Q: What surface of the target does this binder cover?

A: The binder, a nanobody, covers a mostly helical patch on an archaeal PIN domain-containing protein. Leucine, isoleucine and methionine side chains lie there among polar and charged ones, including several lysines and aspartates. All structures and outcomes described here are computed predictions, and none comes from an experiment.

Q: Here is the target sequence: MFLIDTNIFLEIMLQQEKKEKCKRFLRENIGKLKISDFSLHSIGVILFKLGKLDYFGKFIEDILPNIDLLALDIDLYKNLPKIVEEMNLDFDDSYHYLLAKSNKLKIVTMDSDFEKIKDVEIIFL

And here is the starting nanobody: QVQLQESGGGLVQPGGSLRLSCAASGTINSFDIAGWYRQAPGKERELVASIVAADSIYYAESVEGRFTISRDNVKNTLYLQMNSLKPEDTAMYYCRDFTTRSWGQGTQVTVSS

Modelled complex:
């Protein structure tokens, strides 16, 4: 089961260099994919700022129906300040780390900042 | 199926100490993300302490500096060391495993005044 980081979806929607690799990963793993509530919100904000709300519409139609939406247990939010401080992760990375750990998920990302995480499996695309 | 069992509660005087234990049985390991809750009479259950990694620990303000959460992954046991106990700490104490979402049955802690 995989938690897909925000940058994987943006790579596809903004037609970046690794678009095809990211698309292939998602297609090969249908039924095993999770997205965080944070990532979904961030995609909307970013695409709105870029004037690309039609891309968000396509994301909702084509990608999102094959992905489960997850949110962090509210009591675990109390751990985020310590994770940020102690693990030297930013808030977004700390959220995804804790969400993945609490749901026994592997993280799929292109962000090398996840290299420092040792107790959650990280798949770099 | 995971079963969690707390122990180590009891009656103590103010300023005393207790150590709570929570043993996991069945096929589960590991308290990877785990915590202690308490529920005083007439109040809602509250998170007292939780642990995500060796140095990623949360404590409620009311217990910070007095309580210490720890775990032993070899024994599949979660601990709560409670020092400098106050009457306000009187409650039923529960352990929780956040990954299995399991709860223990609770152990009573009573601090007499």
């Amino acid at each position: 089961m995989f938690l897909i980081d925000t940058n994987i979806f943006l790579e596809i929607m903004l037609q970046q260099e690794k678009k095809e690799k990211c698309k292939r990963f998602l297609r090969e793993n249908i039924g095993k994919l999770k997205i965080s509530d944070f990532s979904l919100h961030s995609i909307g904000v970013i695409l709105f700022k870029l004037g690309k709300l039609d891309y968000f519409g396509k994301f909702i139609e084509d990608i999102l129906p094959n992905i489960d939406l997850l949110a962090l247990d509210i009591d675990l939010y109390k751990n985020l300040p310590k994770i940020v401080e102690e693990m030297n992760l930013d808030f977004d990375d700390s959220y995804h780390y804790l969400l993945a750990k609490s749901n026994k998920l592997k993280i799929v990302t292109m962000d090398s900042d996840f290299e420092k995480i040792k107790d959650v499996e990280i798949i770099f695309l | 199926q995971v079963q969690l069992q707390e122990s180590g509660g009891g009656l103590v005087q103010p300023g005393g100490s207790l150590r709570l234990s929570c043993a996991a049985s069945g096929t589960i390991n590991s308290f990877d993300i785990a915590g202690w809750y308490r529920q005083a009479p007439g109040k809602e259950r509250e998170l007292v302490a939780s642990i995500v990694a060796a140095d990623s620990i949360y404590y409620a303000e009311s217990v910070e500096g007095r309580f210490t959460i720890s775990r032993d992954n070899v024994k599949n046991t979660l601990y709560l060391q409670m020092n400098s106990l106050k009457p306000e700490d009187t409650a039923m104490y529960y352990c929780r495993d956040f990954t299995t979402r399991s709860w223990g049955q609770g152990t009573q802690v009573t601090v007499s005044s």

How are the residues numbered, and what is each mutant compared with?

A: Numbering runs sequentially along each chain and follows no antibody scheme. Each mutant is made from the working design, meaning the best one so far, and is judged against it.

Q: What does Thr100Ser, in the binder's CDR3 loop, do?

A: Predicted binding is essentially unchanged. Neither threonine nor serine keeps up a contact with the target here, so the methyl group that distinguishes them seems to matter little. The starting nanobody remains the working design.

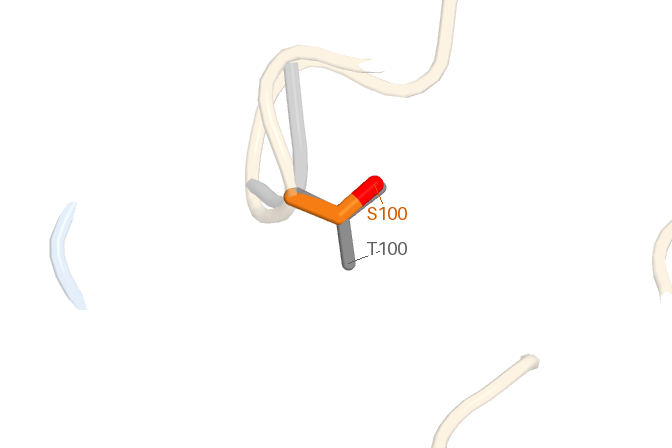
Thr100Ser, with the old side chain in gray and the new in orange; target residues, otherwise blue, are too distant to be drawn. Here and below, any dashes link polar atoms that lie close in one sampled model; the discussion ignores those that don't recur across predictions.

Q: What about Tyr58His, in CDR2?

A: It is a predicted loss. The tyrosine rests against the target's Lys78, whereas the histidine mutant cannot be placed on the target with confidence. A broad aromatic ring suits the hydrocarbon stem of a lysine, and the smaller, more polar histidine probably covers it less well.

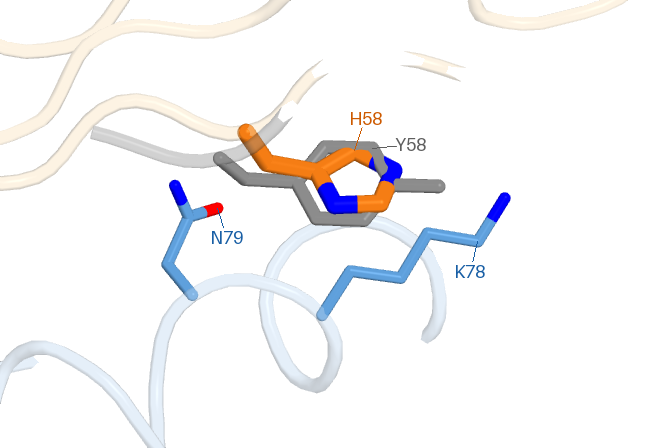
Tyr58His, beside the target's Lys78 and Asn79.

Q: How does Ile33Ser, in CDR1, fare?

A: This mutant is predicted to bind far more weakly. Isoleucine lies against the target's Lys101 and Ser102, and with serine no reliable arrangement of the complex emerges. A short hydroxyl side chain likely gives up nonpolar packing that this spot needs.

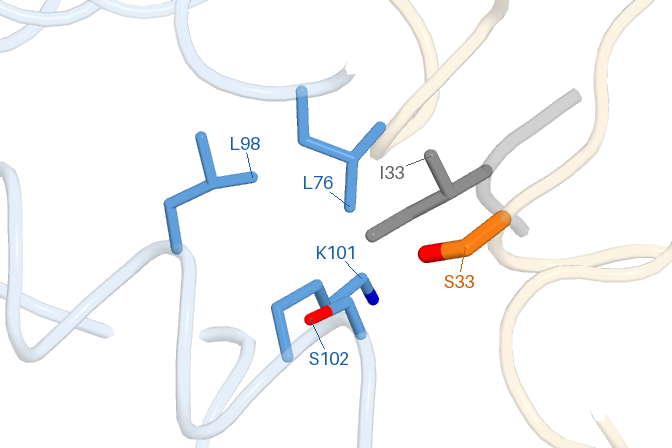
Ile33Ser, with the target's Leu76, Leu98, Lys101 and Ser102.

Q: And Phe98Asn, in CDR3?

A: Predicted affinity decreases sharply. The phenylalanine ring sits against the target's Asp73, Asp75 and Leu76, while the mutant's binding position is uncertain. Asparagine is smaller and polar, and presumably cannot replace the ring's broad surface, particularly against the leucine.

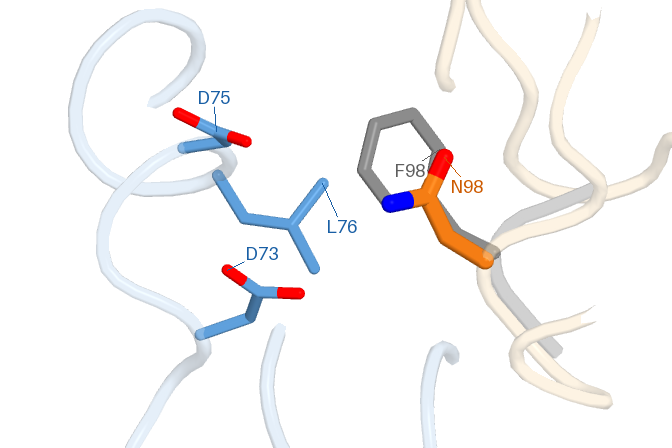
Phe98Asn, near the target's Asp73, Asp75 and Leu76.

Q: What happens with Ser56Ile, in CDR2?

A: It brings a large predicted gain and becomes the working design. Serine only grazes the target's Asn79, Lys82, Ile83, Glu86 and Met87. Isoleucine settles against Lys82, Ile83 and Met87, so it appears to fill a hydrophobic patch, formed by two nonpolar side chains and a lysine stem, that serine leaves mostly uncovered. The gain comes even though the binder's Thr99 loses its packing against the target's Ser102.

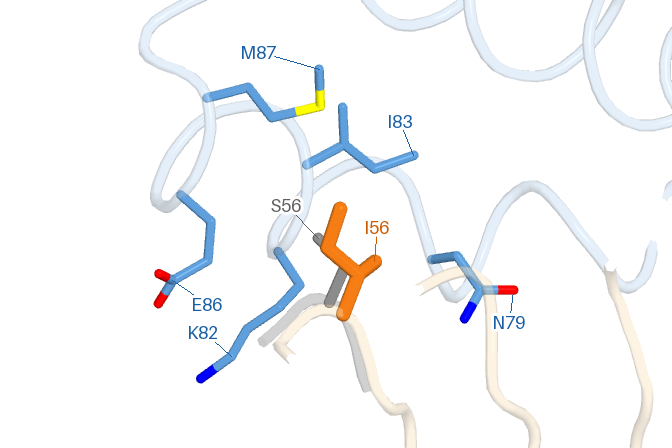
Ser56Ile, with the target's Asn79, Lys82, Ile83, Glu86 and Met87.

Q: With Ile56 in place, what does Ile33Val do in CDR1?

A: Predicted binding is improved, and the edit is kept. Valine retains the contacts with the target's Lys101 and Ser102 and adds its Leu76 and Leu98. The binder's Thr99 also gains a hydrogen bond to the target backbone at Ser102. One reading is that a side chain shorter by a carbon, yet still branched and nonpolar, lets the surfaces fit more closely.

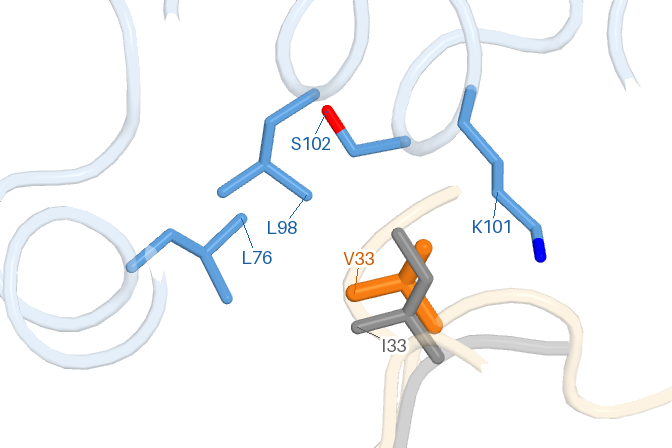
Ile33Val, among the target's Leu76, Leu98, Lys101 and Ser102.

Q: What about Val33Phe at the same position?

A: It comes out far behind in the prediction. Valine nestles among the target's Leu76, Leu98, Lys101 and Ser102, but phenylalanine leaves the complex without a dependable model. The ring is probably too bulky. Taken with serine and isoleucine, this suggests a nonpolar site with limited room, and Val33 stays.

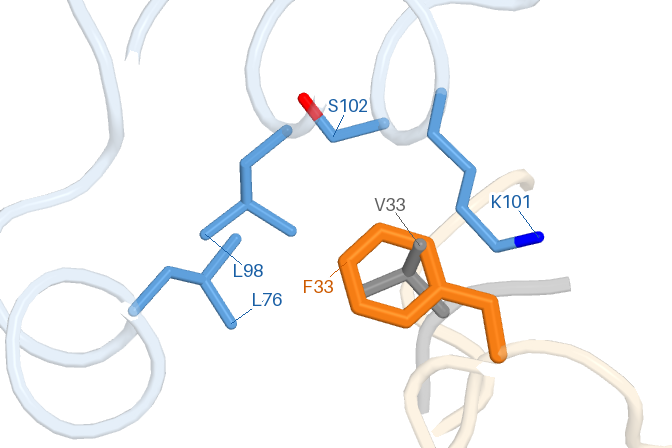
Val33Phe, with the target's Leu76, Leu98, Lys101 and Ser102.

Q: How does Asp55Ser, in CDR2, compare?

A: Predicted affinity stays about level, so the edit is not adopted. The aspartate sits near the target's Glu86, another negative charge, while serine just brushes Glu86 and nearby Lys82. Removing a like charge might be expected to help, but this repulsion appears to cost little.

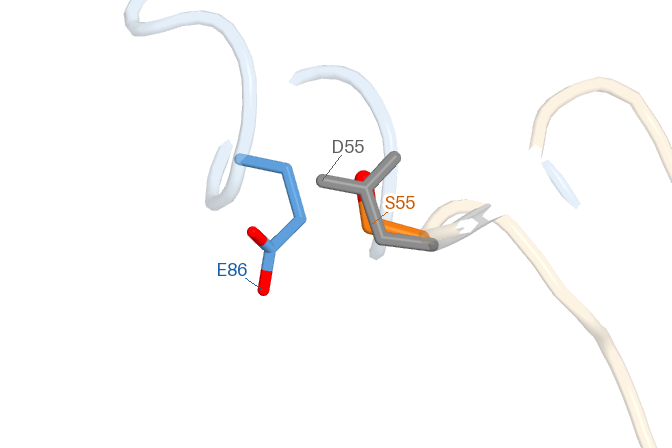
Asp55Ser, near the target's Glu86.

Q: And Arg101Asn, in the binder's CDR3?

A: The prediction shows no real change, and arginine stays. Neither side chain holds a lasting contact with the target. The binder's Thr99 trades its hydrogen bond to the backbone of the target's Ser102 for packing against that residue, with no evident net effect.

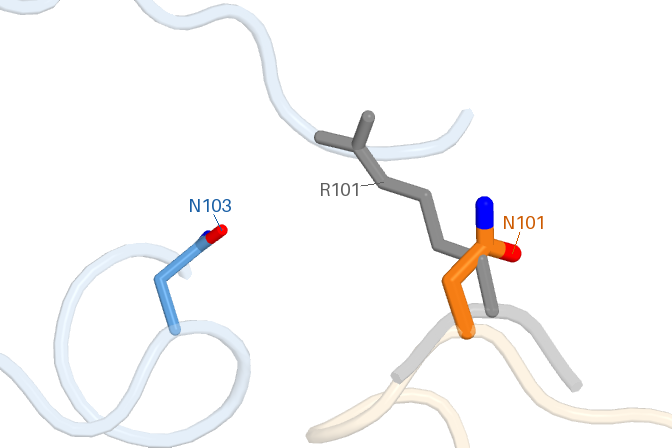
Arg101Asn, near the target's Asn103.

Q: What does Val52Gln, in CDR2, do?

A: Predicted binding is greatly reduced. Valine fits against the target's Asn79, Tyr97 and Leu98, and its backbone forms a hydrogen bond with the target's Lys101. The glutamine mutant has no trustworthy placement. A longer, polar side chain likely fits poorly in this partly hydrophobic spot and may disturb the backbone bond too.

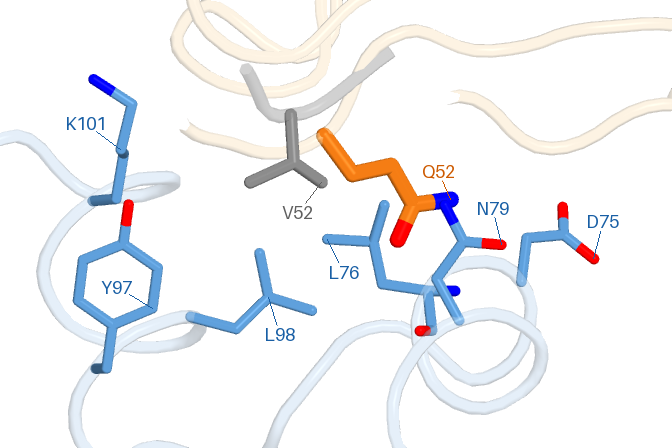
Val52Gln, with target residues including Asn79, Tyr97, Leu98 and Lys101.

Q: What happens when Asp32Ser in CDR1, Ser50Arg in CDR2, and Thr99Phe and Arg101Gly in CDR3 come together?

A: The combination is a large predicted loss, and none of it is kept. In the working design, Asp32 forms a salt bridge with the target's Lys104, and Ser50 hydrogen-bonds to the target's Asn79. The binder's Thr99 bonds to the target backbone at Ser102 and leans on that same Lys104, while its Arg101 has no stable partner. How the mutant sits is unclear. Several polar interactions are put at risk at once, so no single edit can be blamed.

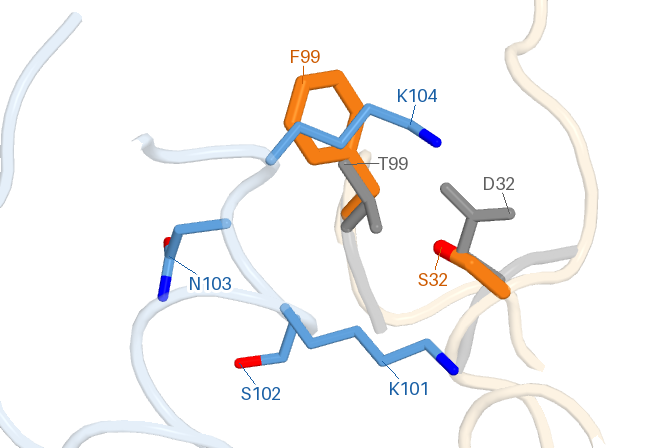
Thr99Phe and Asp32Ser, with the mutant laid onto the earlier design's pose, beside the target's Lys101, Ser102, Asn103 and Lys104.

Q: What about Ser50Phe alone?

A: Predicted affinity decreases steeply. Serine offers a hydrogen bond to the target's Asn79, and with phenylalanine the prediction settles on no convincing complex. The ring cannot make that bond and probably crowds a space suited to a small side chain.

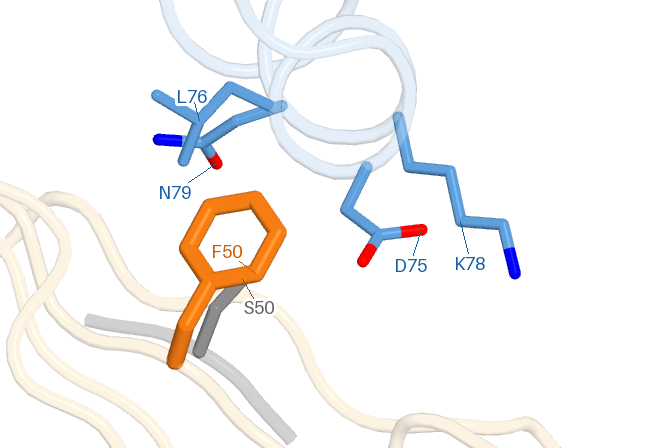
Ser50Phe, with the target's Asp75, Leu76, Lys78 and Asn79.

Q: How does a mutant with Ile28Gly and Ser30Ile in CDR1, plus Ala54Pro and Asp55Asn in CDR2, fare?

A: It comes out ahead in the prediction and becomes the working design. Binder positions 28 and 54 make no persistent contact before or after, and position 30 gives up a faint touch on the target's Lys104. Asn55 removes the negative charge near the target's Glu86 and only skims that residue and Lys82. Elsewhere, the backbone of the binder's Asn29 gains a hydrogen bond to the target's Lys104, and the binder's Ile56 extends its packing to Glu86.

Glycine and proline alter which backbone shapes a loop can take, so the loops may sit better. No edit is isolated, though, and the neutral Asp55Ser result suggests that charge removal alone is not the explanation.

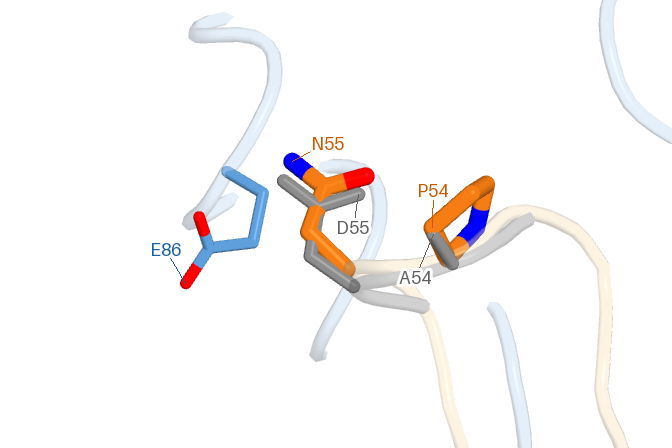
Asp55Asn and Ala54Pro, near the target's Glu86.

Q: On that design, what does Arg96Pro do in CDR3?

A: The mutant is predicted to bind more weakly. Arginine forms a salt bridge with the target's Asp73, and proline makes no sustained contact. At the target's Lys104, the binder's Asn29 loses its backbone bond, and its Thr99 swaps packing for a hydrogen bond. The missing charge pair is a likely cause, possibly along with proline's constraint on the backbone.

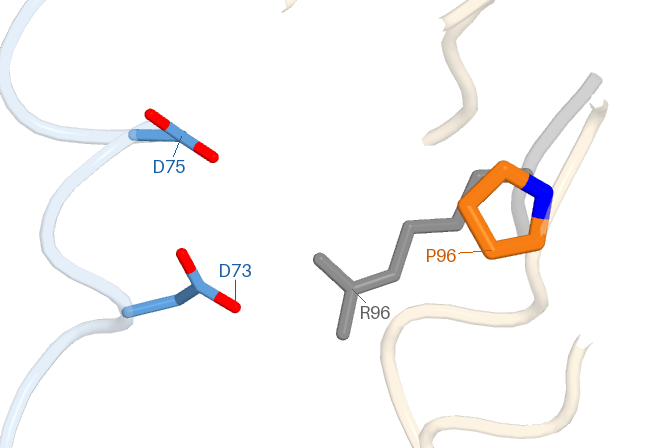
Arg96Pro, beside the target's Asp73 and Asp75.

Q: And Arg101Leu, in the same loop?

A: Predicted binding is reduced. Arginine now makes glancing contact with the target's Asn103, which leucine does not maintain. The binder also loses the Asp32 salt bridge to the target's Lys104 and the Ile56 contact with the target's Met87. The backbone bond to the target's Lys101 shifts from binder Val52, which now rests against that lysine, to binder Ala53, and the binder's Ile57 backbone gains a bond to the target's Lys82. Since asparagine is tolerated here in an earlier design, the lost charge is an unlikely cause. The local contacts do not explain these wider shifts.

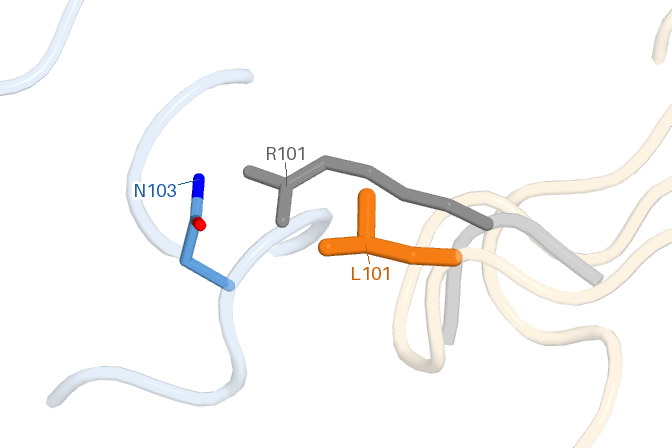
Arg101Leu, near the target's Asn103.

Q: What is the result of Tyr58Gly, in CDR2?

A: It falls far behind in the prediction. The ring's contact with the target's Lys78 disappears, and glycine scarcely reaches the target's Asn79. The binder's Asp32 salt bridge goes too. At the target's Lys101, binder Val52 again changes to packing as Ala53 takes over the backbone bond, and the binder's like-charged Arg71 is no longer close. Binder Arg96 gains a salt bridge to the target's Asp75, without rescuing the mutant. Together with histidine, this suggests that the full tyrosine ring matters, though glycine's flexibility may add to the loss.

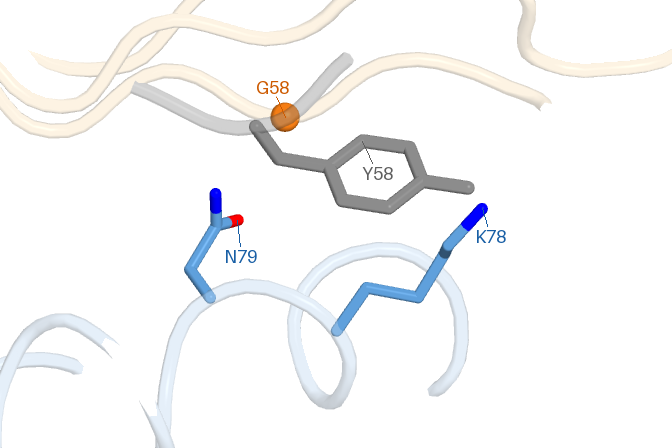
Tyr58Gly, beside the target's Lys78 and Asn79.

Q: How does Ser50Asp, in CDR2, turn out?

A: It is a predicted loss. Aspartate keeps the hydrogen bond to the target's Asn79, but the binder's framework residue Tyr37 loses both its hydrogen bond and its packing with the target's Asp75. The binder's Arg96 picks up a salt bridge to that aspartate. A larger, negatively charged side chain may unsettle this acidic part of the interface.

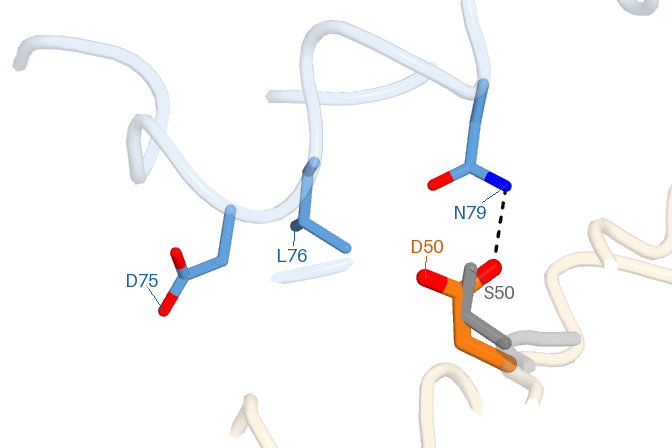
Ser50Asp, with the target's Asp75, Leu76 and Asn79.

Q: And Ser50Gln?

A: Predicted affinity decreases. Glutamine preserves the bond to the target's Asn79 and adds one to the target backbone at Asp75. The binder's Leu47 also meets the target's Lys78, and binder Arg96 pairs with Asp75. These added contacts do not explain the loss. Every replacement at position 50 is larger than serine, so limited room is a plausible common cause.

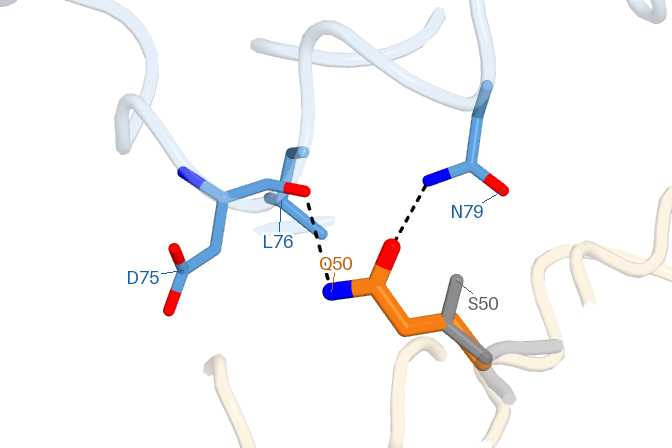
Ser50Gln, with the target's Asp75, Leu76 and Asn79.

Q: What does Arg101Asn do in CDR3 of the current working design?

A: Predicted binding is again about the same, and the edit is not carried forward. Arginine's light touch on the target's Asn103 goes, and the binder's Arg96 gains a salt bridge with the target's Asp75. That bridge also appears in mutants predicted to bind more weakly, so it is a poor sign of improvement on its own.

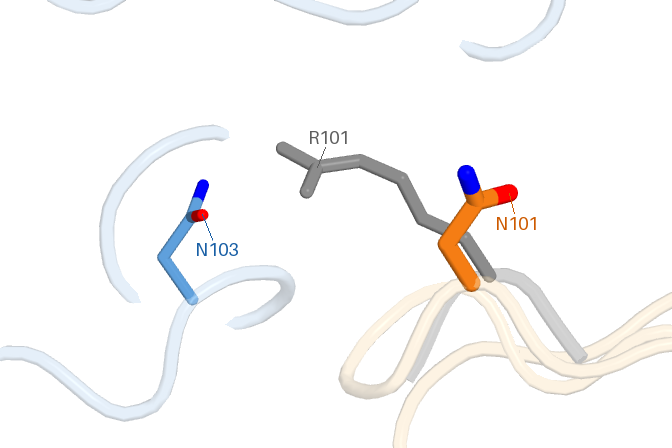
Arg101Asn, beside the target's Asn103.

Q: Which design is best overall?

A: It is the one carrying Ser56Ile, Ile33Val and the group of Ile28Gly, Ser30Ile, Ala54Pro and Asp55Asn. It is predicted to bind far more tightly than the starting nanobody, and its interface is modelled with confidence.

Its sequence is: QVQLQESGGGLVQPGGSLRLSCAASGTGNIFDVAGWYRQAPGKERELVASIVAPNIIYYAESVEGRFTISRDNVKNTLYLQMNSLKPEDTAMYYCRDFTTRSWGQGTQVTVSS

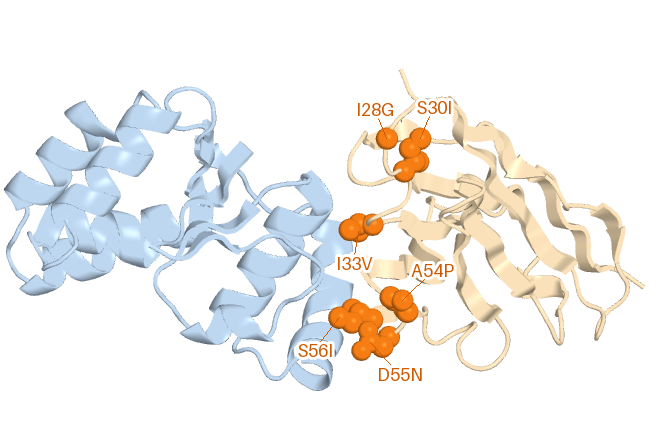
The whole final complex, with the target in pale blue, the binder in pale orange and side chains that differ from the start as orange spheres.

Q: What does this target want from a binder?

A: The predictions favor nonpolar side chains sized to their sites. The clearest gain comes from isoleucine at binder position 56, covering the target's Lys82, Ile83 and Met87. Valine suits binder positions 33 and 52, near the target's Leu76 and Leu98. Aromatic rings are favored at binder positions 58 and 98, with tyrosine against the target's Lys78 and phenylalanine against its Asp73 and Leu76.

Around these, the favored design keeps a set of polar pairs from binder to target: a small Ser50 to Asn79, Arg96 to Asp73, Tyr37 to Asp75, Thr99 to the Ser102 backbone, and Asp32 and the Asn29 backbone to Lys104. Of these, only Ser50 and Arg96 are supported by single edits.

On the binder, the predictions argue against serine or a bulky ring at 33, glutamine at 52, larger residues at 50, proline at 96, and shrinking the aromatic side chains at 58 and 98. Positions 55, 100 and 101 accept small polar replacements, though leucine at 101 is disfavored. Extra hydrogen bonds or salt bridges do not by themselves mean tighter predicted binding.